# Side-chain swaps in a minibinder against CtsR

The target was CtsR, a transcriptional repressor of heat-shock genes in Bacillota. The binding site ran across several β-strands and their neighboring loops and helices.

Target sequence: MAGLTSDIEKFLKALLEDTQDGFVEIGRNDLATRFECSPSQINYVLSTRFTPYNGYLIESKRGGNGFIRIITIVEDEDDYIKYIIKNLDKELTEERAKSFFTELFNKGYMDENELGIAVYAILDKSLMNVEKNKRNLVRHDIVKNILLSFLIRS

Starting 94-residue minibinder: DLEEEARRFLRQLRALLRIMRRNGWSEEESVSALDSLFDQWMEIFRAGGYESPEEVARAILANRDLGRSFRRYAASPPDPNEGSAMARMVALAR

A model of the two together, with the target as the first chain:
Amino acid sequence: MAGLTSDIEKFLKALLEDTQDGFVEIGRNDLATRFECSPSQINYVLSTRFTPYNGYLIESKRGGNGFIRIITIVEDEDDYIKYIIKNLDKELTEERAKSFFTELFNKGYMDENELGIAVYAILDKSLMNVEKNKRNLVRHDIVKNILLSFLIRS
Amino acid sequence: DLEEEARRFLRQLRALLRIMRRNGWSEEESVSALDSLFDQWMEIFRAGGYESPEEVARAILANRDLGRSFRRYAASPPDPNEGSAMARMVALAR
């Protein structure tokens, strides 16, 4: 069986996986009480298992109230974007493309200005010089390249 | 290798920005979290031989792709706390 450190780690990761916010706020003393351990043992778990190197950011609230914020900053953005690109339908309607961009906006991958530009780039109105039966193919290519622009890699 | 670590840093910076956007964080909350990210990454860069935020920033800015990514962030960051690692790095990008 995993030890106390592993149990605390699993609990915190489960909380982070259950939230849609990308972070949780929790009391250091509440954790110590739950696991019947010392605050020092909690600090050990936080400092060793929840680091930027492991994809997390720990932030202590000012005022010394014992609350911490654990933020998930894992590098899965590129994997998510690559997955979308890989599974993108070969032909995309205007409505499907808008839906993809709206979801990215809601998840925080795009800001409002980026969303507006991306949507306008793929409207039928923007593709009037493309034959109707090829518009969805061209729209697919445009969407794919916009998604590629969010991959900041060599 | 600085390039790989800097790439990870910039990806995590974008991830944090997404969380801030999604949750509508205030400027104060945003600056606090950003300062924490920059400070914790400075410890990682220091272990890799880079002693100051300026040294890290210069190395990032010298790389075409990384520099472009960081300049995009630096164009409109939340107002950083004076003297912070974030403030010092952003100043070099402007």
């Amino acid at each position: 069986m995993a030890g106390l450190t592993s149990d605390i780690e699993k609990f915190l990761k489960a909380l982070l996986e259950d939230t849609q916010d990308g972070f949780v706020e929790i009391g250091r003393n509440d954790l110590a009480t739950r696991f019947e351990c010392s605050p020092s043992q909690i600090n050990y778990v936080l400092s060793t298992r929840f680091t930027p190197y492991n994809g997390y950011l720990i932030e202590s609230k000012r005022g010394g109230n014992g609350f911490i914020r654990i933020i998930t900053i894992v590098e899965d953005e590129d994997d998510y974007i690559k997955y979308i690109i890989k599974n993108l339908d070969k032909e995309l309607t205007e409505e499907r493309a808008k839906s993809f961009f709206t979801e990215l906006f809601n998840k925080g991958y795009m800001d409002e200005n980026e969303l507006g530009i991306a949507v306008y780039a793929i409207l039928d109105k923007s593709l009037m010089n493309v034959e109707k039966n090829k518009r969805n193919l061209v729209r697919h290519d445009i969407v794919k390249n916009i998604l590629l622009s969010f991959l900041i890699r060599s | 290798d600085l390039e790989e670590e800097a790439r990870r840093f910039l990806r995590q910076l974008r991830a944090l920005l997404r969380i801030m956007r999604r949750n509508g964080w205030s400027e104060e909350e945003s600056v606090s979290a950003l300062d924490s990210l920059f400070d914790q990454w400075m410890e990682i860069f220091r272990a890799g031989g880079y002693e100051s935020p300026e040294e890290v920033a210069r190395a990032i800015l010298a790389n075409r792709d990384l520099g472009r990514s960081f300049r995009r962030y630096a164009a409109s960051p939340p107002d950083p706390n004076e003297g912070s690692a974030m403030a010092r790095m952003v100043a070099l990008a402007r």

The binder's helices 1 and 2 covered target Pro52, Tyr53, Leu57, Ile71 and Ile73, a largely nonpolar patch bordered by Glu59, Arg69, Glu75 and Glu77. All structures and outcomes were computed, not measured. A script chose each trial's swaps and applied them to the template, the best design so far.

## Trial 1: P77V

Predicted binding with P77V held about level. Neither proline nor valine at this binder loop position made steady contact with the target, which probably explained the tolerance. A few contacts shifted along helix 1 without net benefit, and the template stayed.

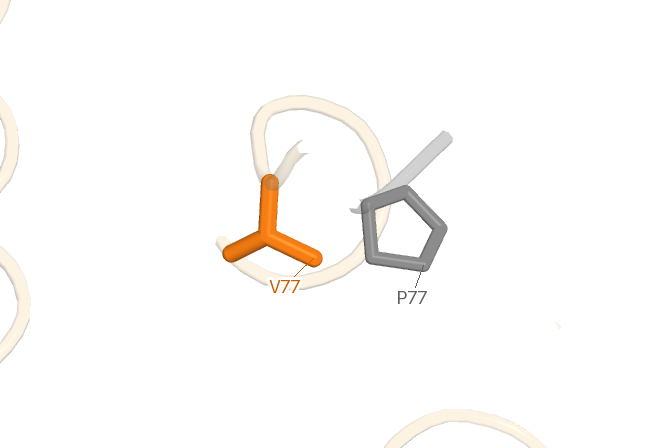
P77V, with the old side chain gray and the new one orange; target residues, blue in close-ups, were too distant to draw. Here and below, any dashes link polar atoms that lie close in one sampled model; only those that persist from model to model count as bonds in the text.

## Trial 2: R8L+A33E

R8L+A33E was annotated as affinity-reducing in the prediction and was dropped. On binder helix 1, Leu8 still touched target Tyr53 but lacked arginine's hydrogen bond to that backbone and its salt bridge to Glu75. On helix 2, Ala33 had hydrogen-bonded through its backbone to target Glu59. The new glutamate paired with target Lys61 and Arg69 but put negative charge beside Glu59. Either swap could have caused the decline.

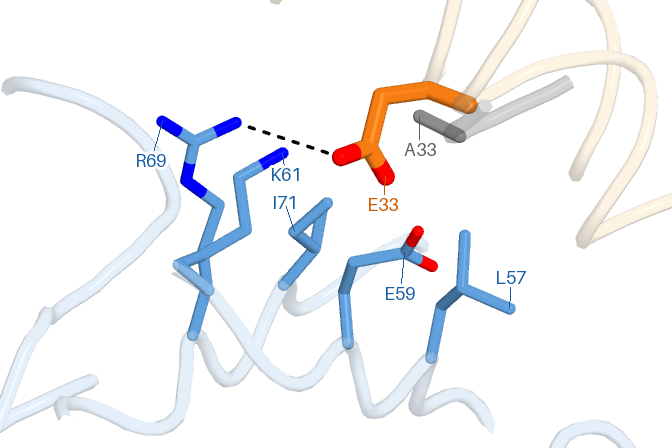
A33E among target Leu57, Glu59, Lys61, Arg69 and Ile71.

## Trial 3: L16S

Modelled binding by the L16S variant trailed far behind that of the template. Leu16 on binder helix 1 had rested against target Ile71, and with serine the binder could not be placed reliably. A small polar side chain probably left that hydrophobic surface poorly covered. Leucine stayed.

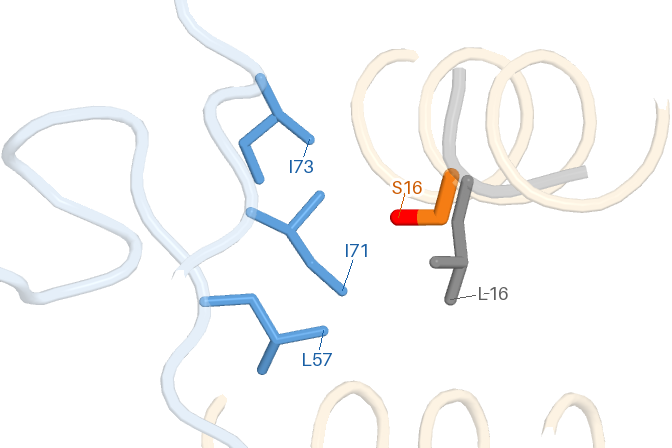
L16S beside target Leu57, Ile71 and Ile73.

## Trial 4: R11W

Checked in silico, R11W looked like a downgrade and was discarded. At this helix 1 position, tryptophan lay against target Glu75 as arginine had, while binder Arg21 and Asn23 lost their packing against target Asp111 and Asp21. Removing a positive charge beside an acidic stretch may have been the cost.

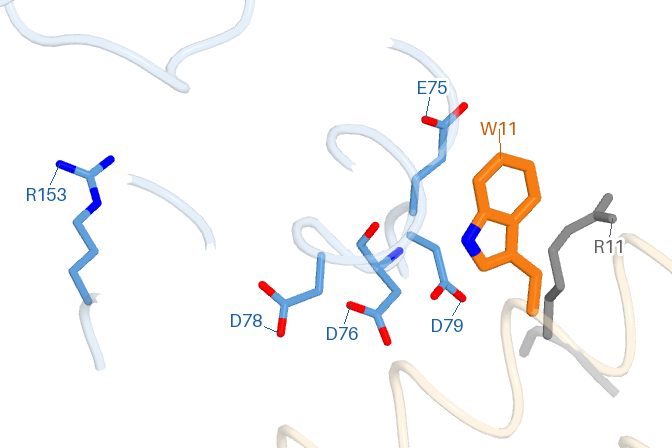
R11W near target Glu75, Asp76, Asp78, Asp79 and Arg153.

## Trial 5: Q12R

Q12R was expected to strengthen the complex and entered the template. Gln12 on binder helix 1 had hydrogen-bonded to target Glu75 and the Pro52 backbone. Arginine bonded to the backbones of both Pro52 and Tyr53, kept contact with Ile73 and reached Gly55. Its long side chain, tipped with hydrogen-bond donors, plausibly suited those backbone carbonyls.

Binder Leu16 and Trp41 also gained packing against target Ile73 and Tyr53, respectively. The gains apparently outweighed the losses, which included binder Arg8's salt bridge to target Glu75.

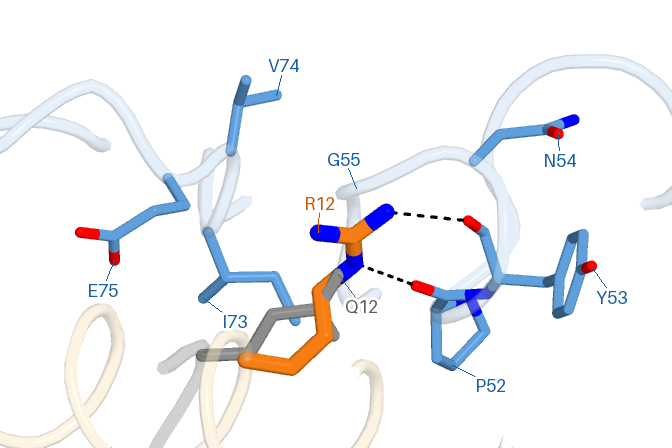
Q12R with target Pro52, Tyr53, Gly55, Ile73 and Glu75.

## Trial 6: R8M+R12L

The call for R8M+R12L was that predicted binding fell sharply. Both helix 1 arginines had hydrogen-bonded to target Tyr53, and Arg12 also to target Pro52. Methionine and leucine side chains could not donate those bonds, and no dependable docking emerged. The share of each swap was unresolved, and both arginines stayed.

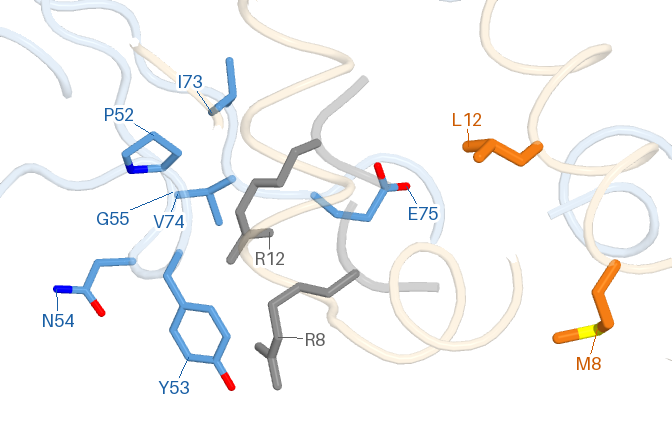
R8M+R12L laid onto the earlier pose, near target Pro52, Tyr53, Gly55 and Ile73.

## Trial 7: A15M+S36F

Computed binding with A15M+S36F worsened greatly, so neither was kept. Ala15 on binder helix 1 had sat against target Ile73, and Ser36 on helix 2 against target Leu57. The variant's placement was uncertain. Both swaps added bulk where small residues had fitted, so crowding at either site was plausible.

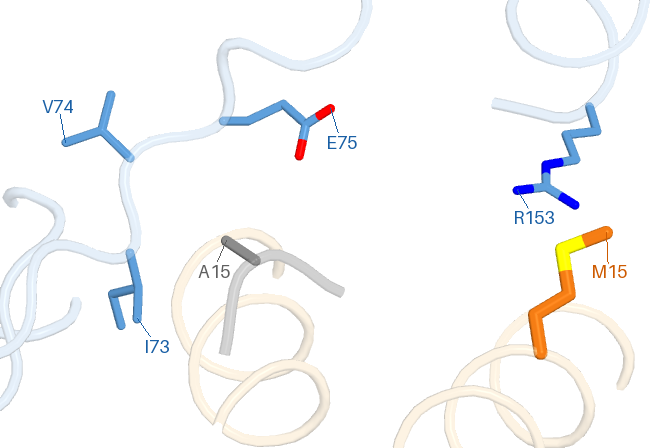
A15M laid onto the earlier pose, near target Ile73, Val74, Glu75 and Arg153.

## Trial 8: I19V

I19V was annotated as roughly affinity-neutral in the model and was not adopted. Valine on binder helix 1 touched target Gly22 and Ile71 just as isoleucine had, suggesting that the shorter branched side chain sufficed.

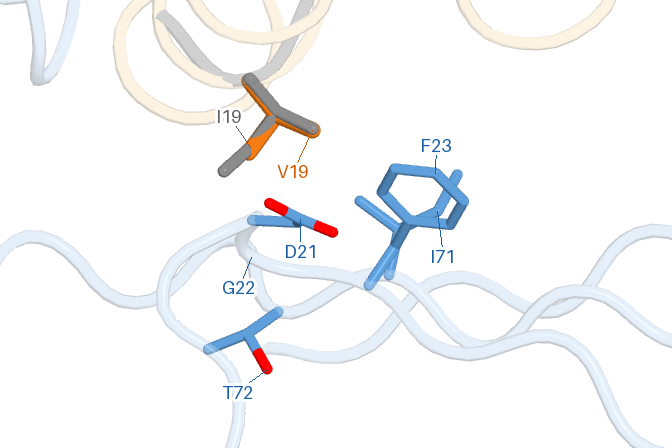
I19V beside target Asp21, Gly22, Phe23, Ile71 and Thr72.

## Trial 9: R18P

Predicted binding by the R18P variant fell far short of the template's, with no trustworthy pose. Binder Arg18 had formed salt bridges with target Glu75 and Glu77 and leaned on Gly108 and Tyr109. Proline removed that charge and probably distorted helix 1, since it lacks the backbone NH needed for helical hydrogen bonding. Arginine stayed.

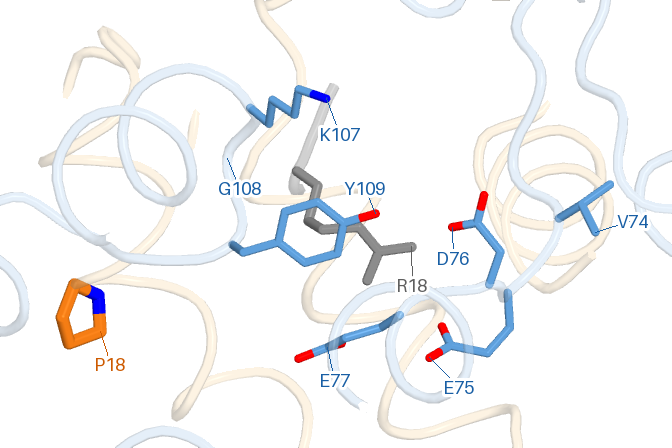
R18P laid onto the earlier pose, near target Glu75, Glu77, Gly108 and Tyr109.

## Trial 10: S69A

Checked in silico, S69A looked like an upgrade and was carried forward. Ser69 on binder helix 4 had made no lasting target contact, whereas alanine settled against target Ile152. A nonpolar, helix-favoring residue likely suited that neighbor better than a hydroxyl. Binder Arg7 also engaged target Arg153 and Ser154, and binder Arg11 gained a salt bridge to target Asp78.

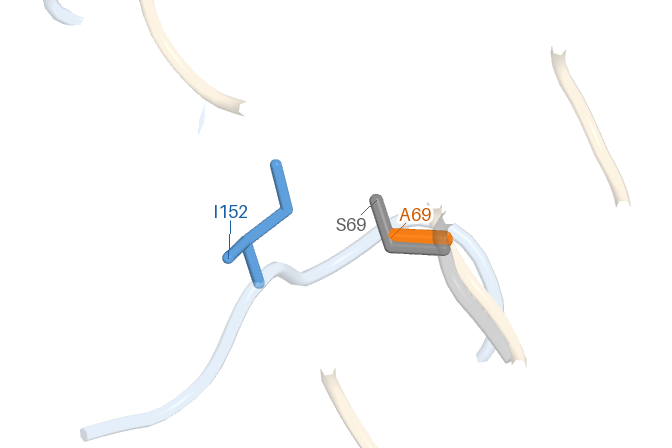
S69A beside target Ile152, with the old binder laid onto the new pose.

## Trial 11: E5P+S36A

E5P+S36A was expected to weaken the complex and was set aside. Glu5 on binder helix 1 had grazed target Tyr53, while proline made no stable contact. Binder Ser36 had only brushed target Leu57, Ile58 and Glu59, while alanine packed against Leu57.

Elsewhere, binder Arg12, Leu16 and Ile19 lost contacts with target Pro52, Ile73 and Ile71, respectively. Proline may have disturbed helix 1, but the two swaps were not separated.

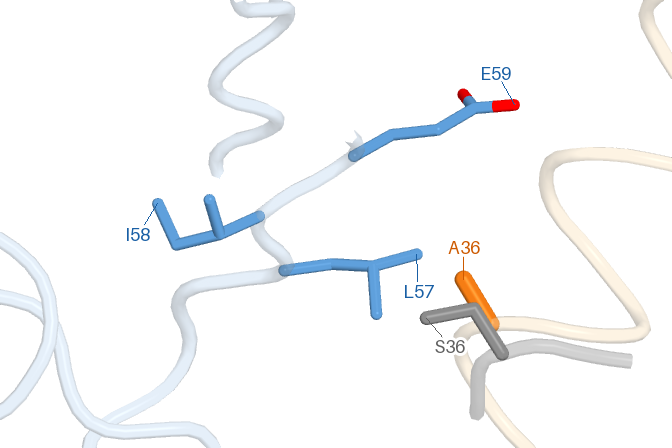
S36A facing target Leu57, Ile58 and Glu59.

## Trial 12: L2E

The call for L2E was that computed binding went steeply down, leaving no reliable placement. Leu2, at the start of binder helix 1, had made no consistent target contact, so the contacts did not explain this result. The template was unchanged.

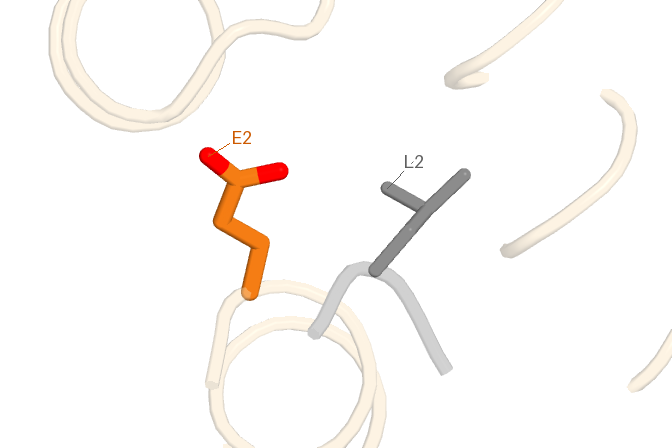
L2E laid onto the earlier pose, with no target residue near enough to draw.

## Trial 13: E29D

Modelled binding with E29D held roughly steady, and glutamate stayed. Both acids on binder helix 2 formed a salt bridge with target Arg69, suggesting that side-chain length mattered little while the charge remained.

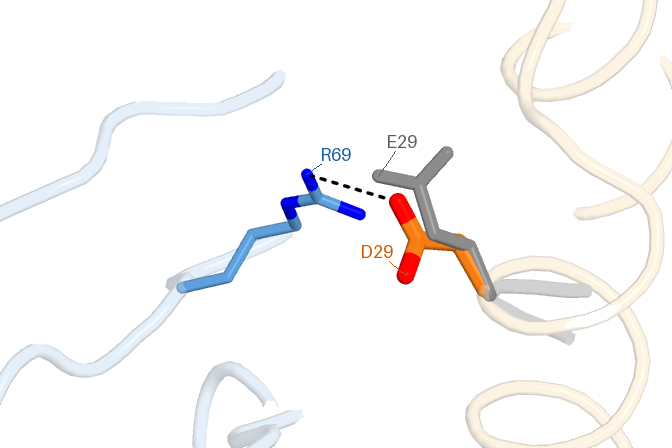
E29D opposite target Arg69.

## Trial 14: I19V+S36A

The computed annotation for I19V+S36A was affinity-reducing, and the pair was dropped. Binder Val19 kept isoleucine's contacts with target Gly22 and Ile71, while Ala36 again replaced serine's glancing contacts with packing against target Leu57. Because I19V alone had been neutral on an earlier template, suspicion fell on S36A, although the contacts showed no clear cause.

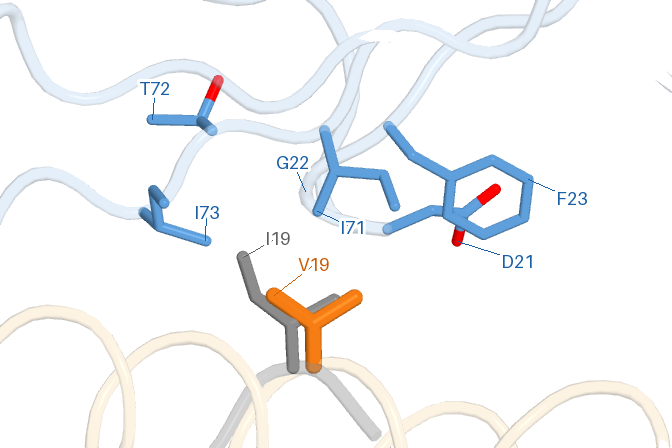
I19V, from I19V+S36A, near target Gly22, Phe23, Ile71 and Ile73.

## Trial 15: I19V+A87G

Predicted binding by the I19V+A87G variant surpassed that of the template, and both swaps were kept. Binder Val19 still touched target Ile71 but no longer Gly22. On binder helix 5, neither Ala87 nor Gly87 steadily contacted the target. The earlier valine results hinted at a role for glycine or the combination, but A87G was never tried alone and the contacts did not explain the gain.

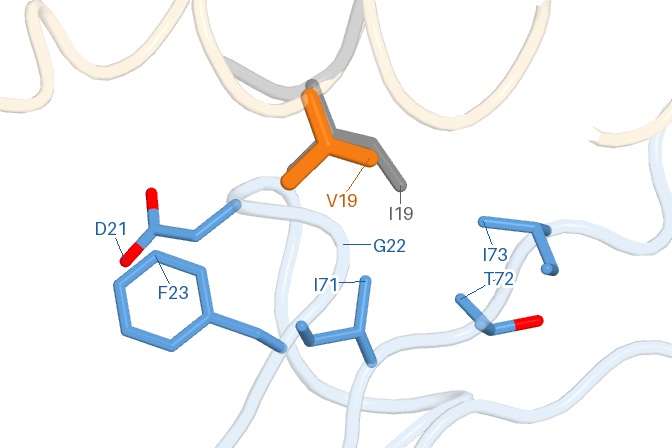
I19V, from I19V+A87G, near target Gly22, Phe23, Ile71 and Ile73.

## Trial 16: D65L

Checked in silico, D65L looked like a major downgrade and was rejected. Asp65 on binder helix 4 had lain against target Arg153 and Ser154, whereas leucine touched only Arg153. Binder Arg14 lost its salt bridge to target Asp76, and binder Arg18 and Arg68 lost hydrogen bonds to the backbones of target Lys107 and Leu151. An acid probably suited the target's polar, arginine-bearing end better than a hydrocarbon.

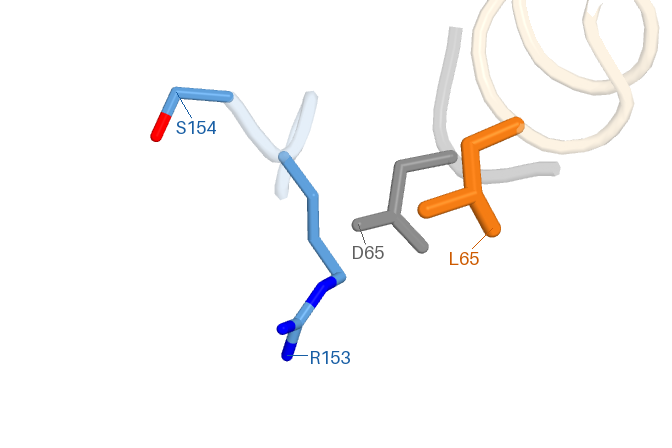
D65L beside target Arg153 and Ser154.

## The final design and what the target wants

The best design came from trial 15 and carried Q12R+I19V+S69A+A87G. Its predicted binding was far better than the starting design's, and its interface was modelled with confidence.

Final sequence: DLEEEARRFLRRLRALLRVMRRNGWSEEESVSALDSLFDQWMEIFRAGGYESPEEVARAILANRDLGRAFRRYAASPPDPNEGSAMGRMVALAR

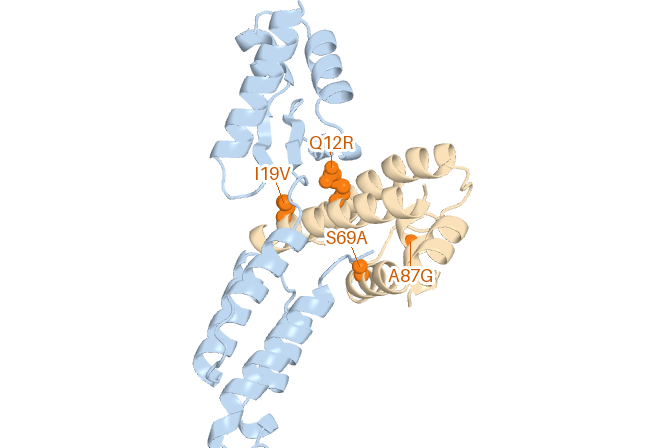
The final complex, with the target pale blue, the binder pale orange and side chains that differ from the start as orange spheres.

The predictions favored an intact binder helix 1 with a hydrophobic center over target Leu57, Ile71 and Ile73: leucine at 16, valine or isoleucine at 19, and possibly a small residue at 15. Around it they favored binder arginines, at 12 for the target's Pro52 and Tyr53 backbone, at 11 and 18 for its acidic stretch from Glu75 to Asp78, and perhaps at 8, which was only changed in pairs.

On binder helix 2, either acid served at 29 opposite target Arg69, and serine was the safest choice at 36. On helix 4, the models preferred alanine at 69 against target Ile152 and aspartate at 65 beside target Arg153. They disfavored variants with proline in helix 1, serine at 16, or nonpolar replacements for the charged interface residues tested. Binder positions without steady target contacts, such as 2 and possibly 87, also affected predicted binding and could not be assumed free to vary.